# A nanobody against a bacterial carrier domain, swap by swap

At the center of this binding site, a serine sits at the start of a helix, between an aspartate and a methionine. It belongs to the target, a bacterial carrier domain-containing protein, and the binder is a 125-residue nanobody. All structures and binding outcomes here come from computational prediction, not from measurement.

Target sequence: MNLTEQVLHVLDNALSLQGRATAFDRDTPLLGSLPELDSMAVLAVITGLENHFAITFSDDELHGAVFATVGSLCDLVEQSLARQAS

Starting nanobody: EVQLVESGGGLVQPGGSLRLSCAASGFTVGNNFMYWVRQAPGKGLEWVSEIIPLTNITKYPQSVRGRFTISRDNAKNTLYLQMNSLRPEDTAVYYCAKLTFYGSNREEMFESGVRGQGTLVTVSS

Backbone model:
């Protein structure tokens, strides 16, 4: 499973989308398009990503633009994986 | 340095209105999850409003829904809470916060975030 597919799986579970995330792609908007995506939902997504990828995000990385689209969220994960692989 | 300064609290009669302000520096309010939280005398923290970054979506608990309105002015980097139809049980110190995603609930995210010193609202005859 590629990175985008893994992130979508985490999103689907964390937001209880019941499989809806399988239709998403990197361009799919998140903030503003998913009204259930409030701070508690974002916390669930962050926790899910940290657990799935075995990473820890710093506070400086976690701002609104990161959650703008599926793609921006994937980029966050990639950057964190690259940082920890060094 | 990230700072938040609340203002606008005071004494108001039941049924009255008050507008709180929260001036932010060191970060952009529009790109962050911003909160208003209150603490009544002898009580724990109670979340009272949230505004979603990059959007105009707002969230409220049942206790204040229809009476309180959170908003922001990105040009002034300022967050507001408009409080209408105030009741004695709204008496509290009100805080605004830039939260972090740390903990397991909104109160913990508030406590781990950056907040101001608070502004006291007293609703009394």
């Amino acid at each position: 499973m590629n990175l985008t597919e893994q992130v979508l799986h985490v999103l689907d579970n964390a937001l209880s989308l019941q499989g809806r995330a399988t239709a998403f792609d990197r361009d799919t908007p998140l903030l503003g398009s998913l009204p259930e995506l409030d701070s508690m939902a974002v916390l669930a997504v962050i926790t899910g990503l940290e657990n799935h990828f075995a990473i820890t995000f710093s506070d400086d990385e976690l701002h609104g633009a990161v959650f703008a689209t599926v793609g921006s969220l994937c980029d966050l994960v990639e950057q964190s994986l690259a940082r920890q692989a060094s | 340095e990230v700072q938040l300064v609340e203002s606008g609290g005071g004494l108001v009669q039941p049924g009255g209105s008050l507008r709180l302000s929260c001036a932010a520096s060191g970060f952009t309010v529009g790109n962050n999850f911003m909160y208003w939280v209150r603490q009544a005398p002898g009580k724990g923290l109670e979340w009272v409003s949230e505004i979603i970054p990059l959007t105009n979506i707002t969230k409220y608990p049942q206790s204040v829904r229809g009476r309180f309105t959170i908003s922001r002015d990105n040009a002034k980097n300022t967050l507001y809470l408009q409080m209408n139809s105030l009741r004695p049980e709204d008496t509290a110190v009100y805080y605004c916060a830039k939260l972090t995603f740390y903990g397991s609930n909104r109160e913990e995210m508030f406590e781990s975030g950056v907040r101001g010193q608070g502004t006291l609202v007293t609703v009394s005859s």

Numbering runs sequentially along each chain and follows no antibody scheme. The serine is target Ser39, and all three of the nanobody's binding loops, CDR1, CDR2 and CDR3, touch it. Each variant is built on and compared with the working design, meaning the best one so far.

## CDR2 beside target Gly64

The first variant swaps binder proline 53 to arginine. The proline, in CDR2, rests against target Gly64. Taken on its own, the swap appears to strongly disfavor binding in the prediction. No reliable pose emerges, so there are no new contacts to read. Proline's rigid ring may hold the loop in a shape that a long, charged side chain cannot maintain.

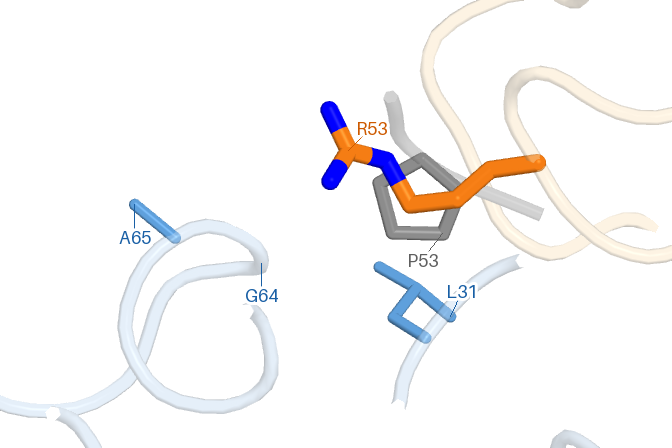
Proline 53 to arginine, with the old side chain in gray, the new one in orange, and target Leu31, Gly64 and Ala65 in blue. In every panel, a dashed line is a polar contact in that particular model; the description keeps to bonds found in a majority of the models.

Next door, the swap is leucine 54 to aspartate, at another residue that leans on target Gly64. This variant's predicted grip on the target is looser than before. The aspartate only grazes Gly64 and Ala65, and binder Asn31 loses hydrogen bonds to their backbones. A short, charged group is probably a poor cover for this uncharged patch.

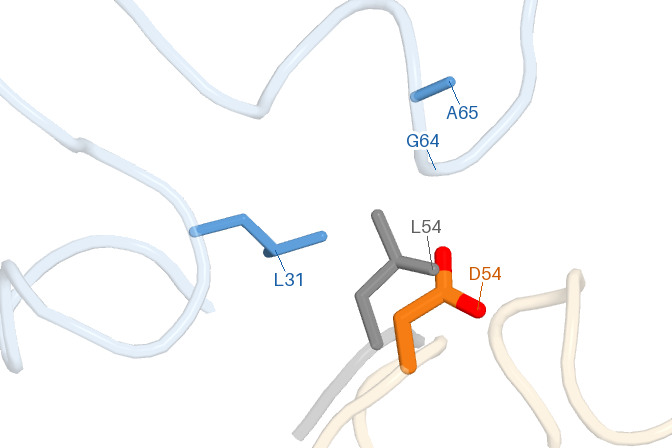
Leucine 54 to aspartate, shown with target Leu31, Gly64 and Ala65.

## The Ser39 helix and its flanks

In CDR3, glycine 103 to methionine adds a side chain where the binder just brushes target Leu43. The variant's modelled binding falls far short of the working design's. The complex cannot be placed with confidence, and contacts offer no explanation. The loop may need a backbone bend that glycine makes easily.

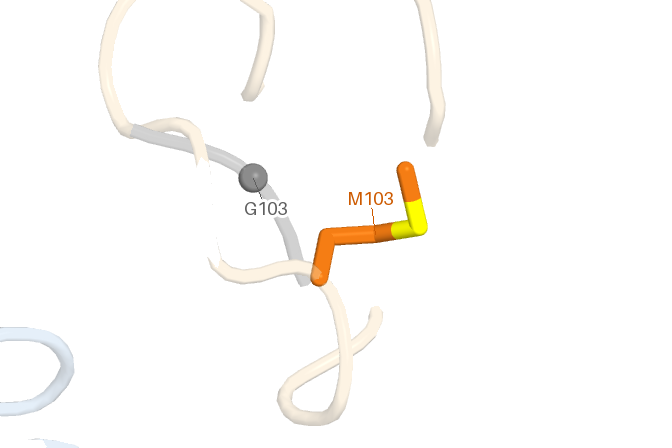
Glycine 103 to methionine, with no target residue near enough to draw.

Phenylalanine 33 to tyrosine adds a hydroxyl to a CDR1 ring lying across target Asp38, Ser39 and Val42. According to the prediction, this makes the binder worse at holding the target. The ring keeps its partners and gains a hydrogen bond to the backbone of target Leu37, but Ser39 loses its hydrogen bond with binder Tyr35 and its packing with binder Phe101. Making room for the hydroxyl seems to unsettle the neighbors, so a new bond need not be a net gain.

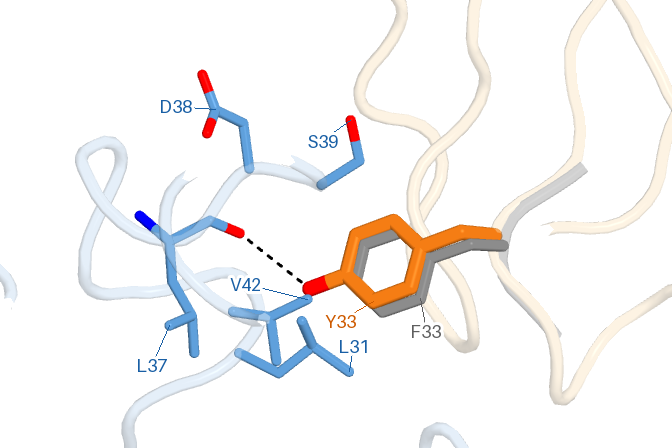
Phenylalanine 33 to tyrosine, among target Leu31, Leu37, Asp38, Ser39 and Val42.

The next variant pairs asparagine 31 to phenylalanine with asparagine 105 to methionine. In CDR1, Asn31 hydrogen-bonds to target His63 and the backbones of Gly64 and Ala65, while Asn105, in CDR3, skims target Met40 and Leu43. The pair leaves the binder's predicted hold much looser, with no dependable pose. Phenylalanine cannot make asparagine's side-chain hydrogen bonds, but either swap could be responsible.

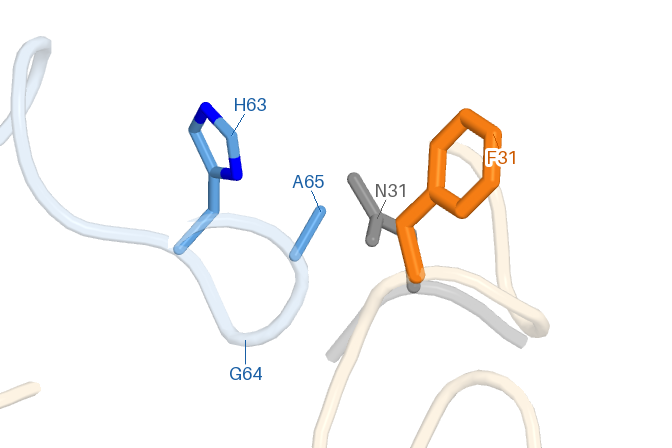
Asparagine 31 to phenylalanine, beside target His63, Gly64 and Ala65.

Phenylalanine 101 to methionine alters a CDR3 residue nestled among target Ser39, Val42, Leu43, Ile46 and Leu62. By itself, the swap is predicted to disfavor binding. Methionine still reaches Ile46 and Leu62, and its backbone hydrogen-bonds to target Asp59, but it lets go of Ser39, Val42 and Leu43. A broad ring probably fills this largely hydrophobic surface better than a thin, flexible chain.

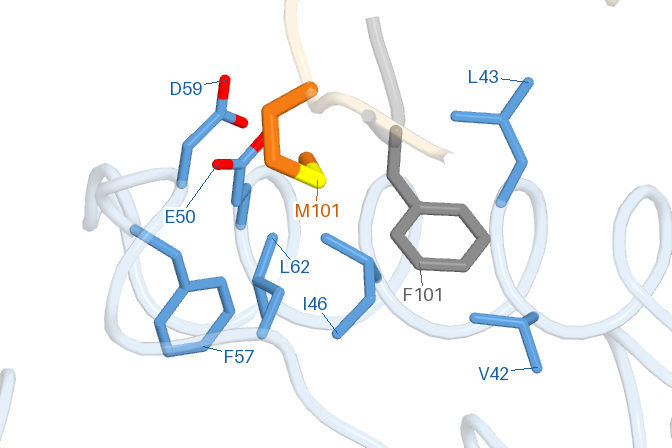
Phenylalanine 101 to methionine, with target residues including Val42, Leu43, Ile46, Asp59 and Leu62.

## Around target Asp38, Ser39 and Gly64

Leucine 54 to asparagine comes together with arginine 106 to tryptophan. The leucine touches target Gly64, and the CDR3 arginine forms a salt bridge, a pairing of opposite charges, with target Asp38 while lying against Met40. The variant's computed grip is far looser than before, and no convincing pose is found. Losing the salt bridge is a plausible cause, though its effect cannot be separated from that of losing the leucine.

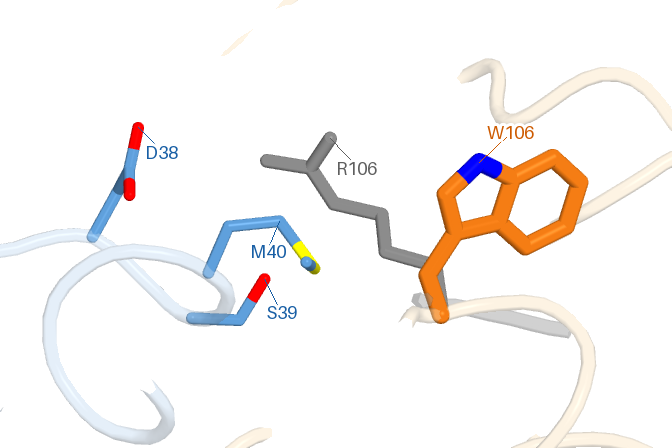
Arginine 106 to tryptophan, near target Asp38, Ser39 and Met40.

Leucine 54 to glycine removes the side chain that meets target Gly64 altogether. In the prediction, this variant underperforms the working design by a wide margin. Its pose is too uncertain to interpret. Read alongside the aspartate and asparagine variants, it suggests that the position needs nonpolar bulk, and glycine may also make CDR2 too floppy.

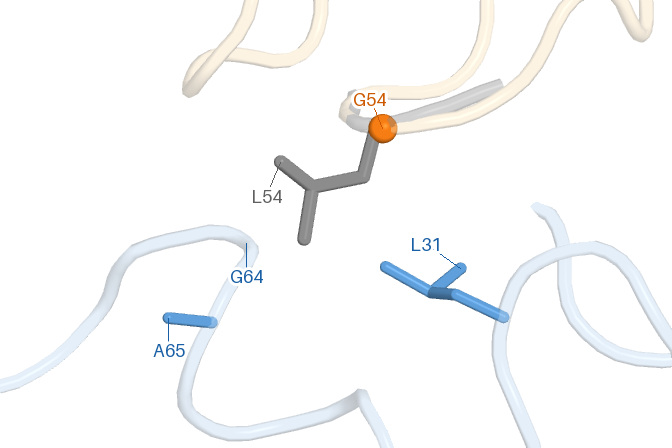
Leucine 54 to glycine, facing target Leu31, Gly64 and Ala65.

Another variant combines serine 104 to isoleucine with arginine 106 to phenylalanine. The serine lightly touches target Met40 and Leu43, and the arginine holds Asp38 and Met40. The prediction has this binder worse at holding the target. Ile104 finds no lasting partner, while Phe106 keeps Met40 but cannot pair with Asp38, which also slips away from binder Phe33. Added hydrophobicity seems not to replace the charge pair, although neither swap is tested alone.

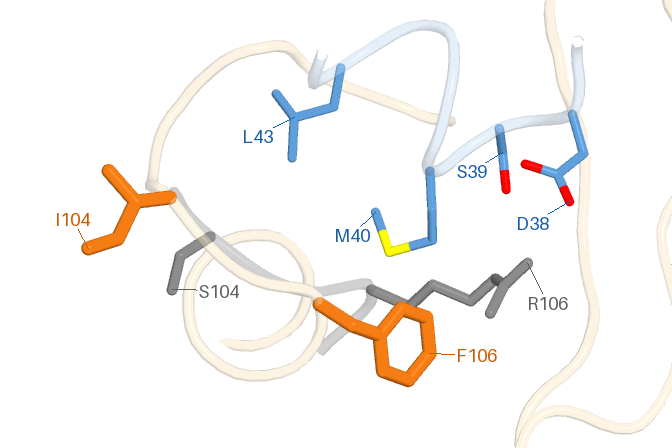
Arginine 106 to phenylalanine and serine 104 to isoleucine, with target Asp38, Ser39, Met40 and Leu43.

Leucine 99 to arginine changes a residue near the start of CDR3 that scarcely reaches target Ser39. The swap leaves the modelled hold far looser, without a trustworthy pose. So faint a contact does not explain the result, but a long, charged side chain here may disturb how CDR3 sits.

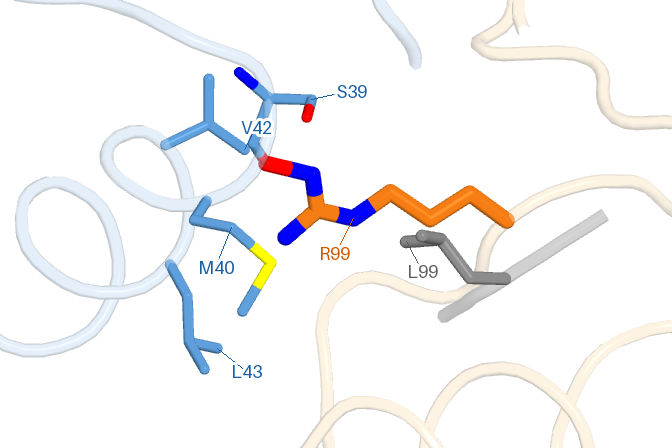
Leucine 99 to arginine, shown with target Ser39, Met40, Val42 and Leu43.

## The edges of the central helix

The starting nanobody is still the working design for tyrosine 102 to arginine, at a CDR3 position with no consistent target contact. Taken alone, this swap appears to favor binding in the prediction, and it is carried forward. Arg102 forms salt bridges with target Glu50 and Asp59 and hydrogen-bonds to the backbone of target Phe57, while binder Lys98 gives up its own bridge to Asp59. The likely gain is that an idle position now complements an acidic patch.

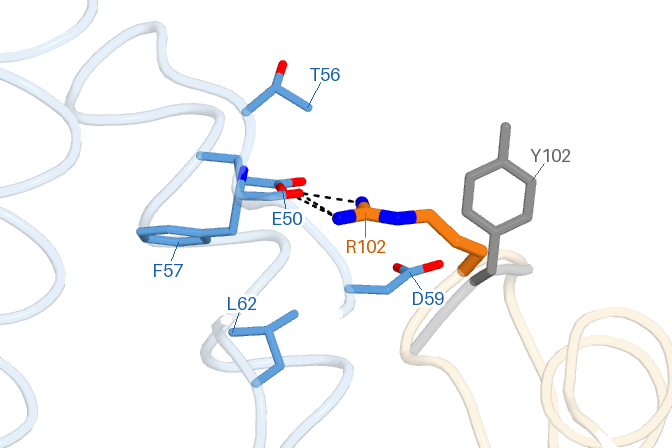
Tyrosine 102 to arginine, with target Glu50, Thr56, Phe57, Asp59 and Leu62.

Back in CDR2, the swap is lysine 59 to tryptophan. In the new working design, this lysine only brushes target Pro35 and Asp38. The variant's expected grip is much looser than before. Tryptophan settles against Asp38, but binder Phe33 loses its contact there. The bulky ring may crowd this corner, and it removes a positive charge near an acidic residue.

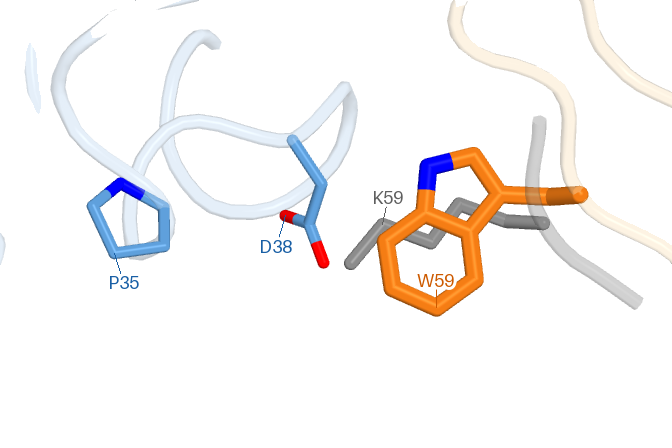
Lysine 59 to tryptophan, next to target Pro35 and Asp38.

Asparagine 105 to tryptophan enlarges a CDR3 residue at the fringe of target Met40 and Leu43. Predicted binding lags far behind that of the working design. The tryptophan makes no stable contact, and binder Thr100 comes away from target Asp59. A large hydrophobic residue may shift the loop, which would also fit the earlier variant with methionine here.

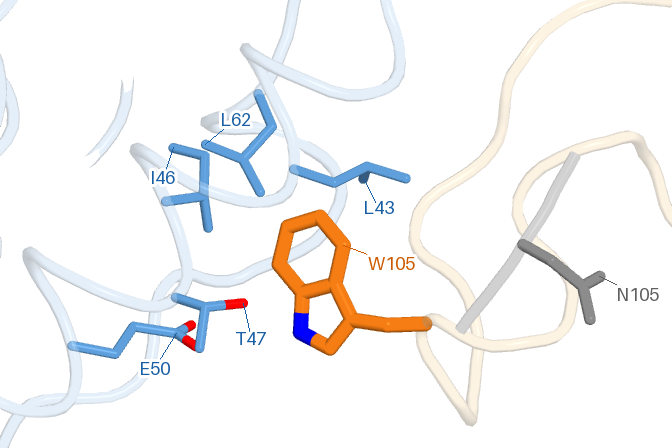
Asparagine 105 to tryptophan, with the old binder overlaid on the new pose near target Leu43, Ile46, Thr47, Glu50 and Leu62.

Methionine 109 to glutamine puts a polar group of similar size where CDR3 presses on target Ser39, Met40 and Leu43. By the prediction, the binder becomes far worse at holding the target. Glutamine retains only a glancing touch on Leu43, and binder Tyr35 loses both its hydrogen bond and its packing with Ser39. This face of the helix apparently needs a nonpolar partner.

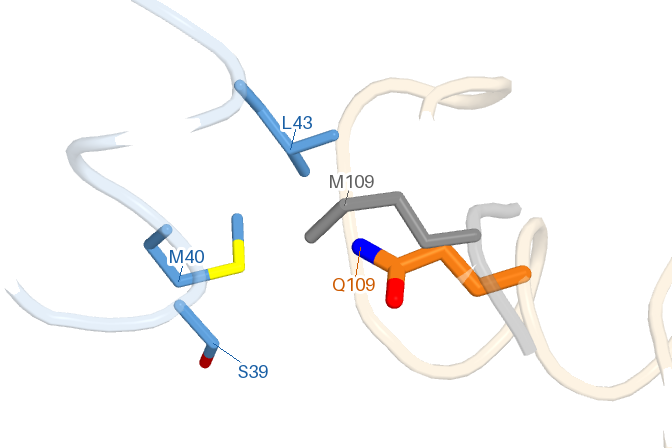
Methionine 109 to glutamine, against target Ser39, Met40 and Leu43.

## The rim, from target Asp59 round to Gly32

Leucine 99 to proline and threonine 100 to arginine change adjacent CDR3 residues. The leucine hardly meets target Ser39, and the threonine rests on target Asp59. Together the swaps leave the predicted hold tighter, and both join the working design. Pro99 has no regular target contact, whereas Arg100 keeps the packing on Asp59 and adds a salt bridge. Binder Asn31 meanwhile loses its side-chain hydrogen bonds. The new charge pair may drive the gain, or proline may stiffen the loop, and this variant cannot tell the two apart.

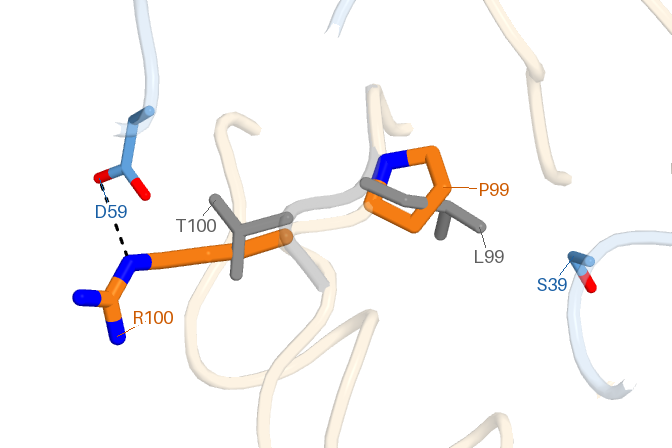
Threonine 100 to arginine and leucine 99 to proline, with target Ser39 and Asp59.

Asparagine 32 to tryptophan replaces a CDR1 residue that just reaches target His63. On its own, the swap is predicted to favor binding, and it is kept. Trp32 lies against target Asp60, Leu62 and His63, while binder Phe101 trades contact with target Ile46 for Leu62. Here the large ring probably helps because it finds an uncovered surface within reach.

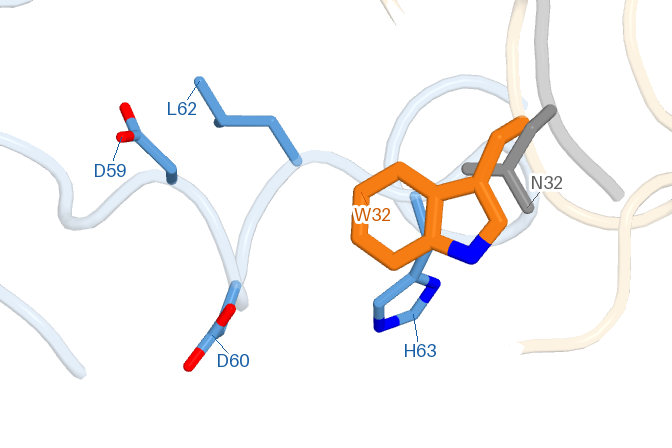
Asparagine 32 to tryptophan, alongside target Asp59, Asp60, Leu62 and His63.

Isoleucine 57 to histidine is paired with arginine 106 to phenylalanine. The CDR2 isoleucine sits on target Gly32, and the arginine now hydrogen-bonds to target Ser39 as well as holding Asp38 and Met40. This variant's modelled grip is far looser than before, so neither swap is kept. His57 has no persistent contact, Phe106 merely grazes Met40, and binder Tyr35 parts from Ser39. Every variant lacking Arg106 fares worse, which suggests that it matters, though each carries a second swap.

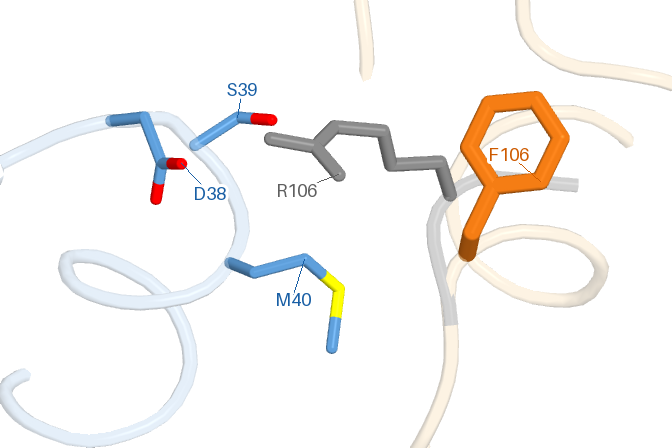
Arginine 106 to phenylalanine, beside target Asp38, Ser39 and Met40.

## The whole interface

The best design carries asparagine 32 to tryptophan, leucine 99 to proline, threonine 100 to arginine and tyrosine 102 to arginine. Its predicted binding is far better than that of the starting nanobody, and its interface is modelled with confidence.

Final nanobody: EVQLVESGGGLVQPGGSLRLSCAASGFTVGNWFMYWVRQAPGKGLEWVSEIIPLTNITKYPQSVRGRFTISRDNAKNTLYLQMNSLRPEDTAVYYCAKPRFRGSNREEMFESGVRGQGTLVTVSS

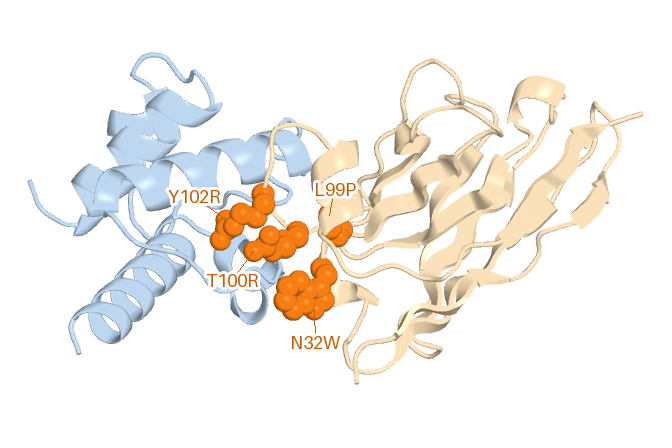
The final complex, with the target in pale blue, the binder in pale orange and the side chains that differ from the start as orange spheres.

The predictions favor a binder with a nonpolar center and positive charge around it. On the target's central helix, they favor phenylalanine at binder positions 33 and 101 and methionine at 109, with binder Tyr35 and Glu50 hydrogen-bonding to target Ser39. Arginines at 100, 102 and 106 meet target Asp59, Glu50 and Asp38 respectively, although only the one at 102 is tested alone. Near target His63 and Gly64, the preference is for a broad ring at binder position 32, proline at 53 and leucine at 54, alongside a backbone hydrogen bond from Asn31.

The predictions disfavor polar replacements at binder positions 33, 54 and 109, arginine at 53 or 99, and large hydrophobic groups in place of Lys59, Gly103 or Asn105. Added charge appears to pay where it reaches an acidic partner, and added bulk where it finds open surface and leaves the contacts around target Asp38 and Ser39 intact.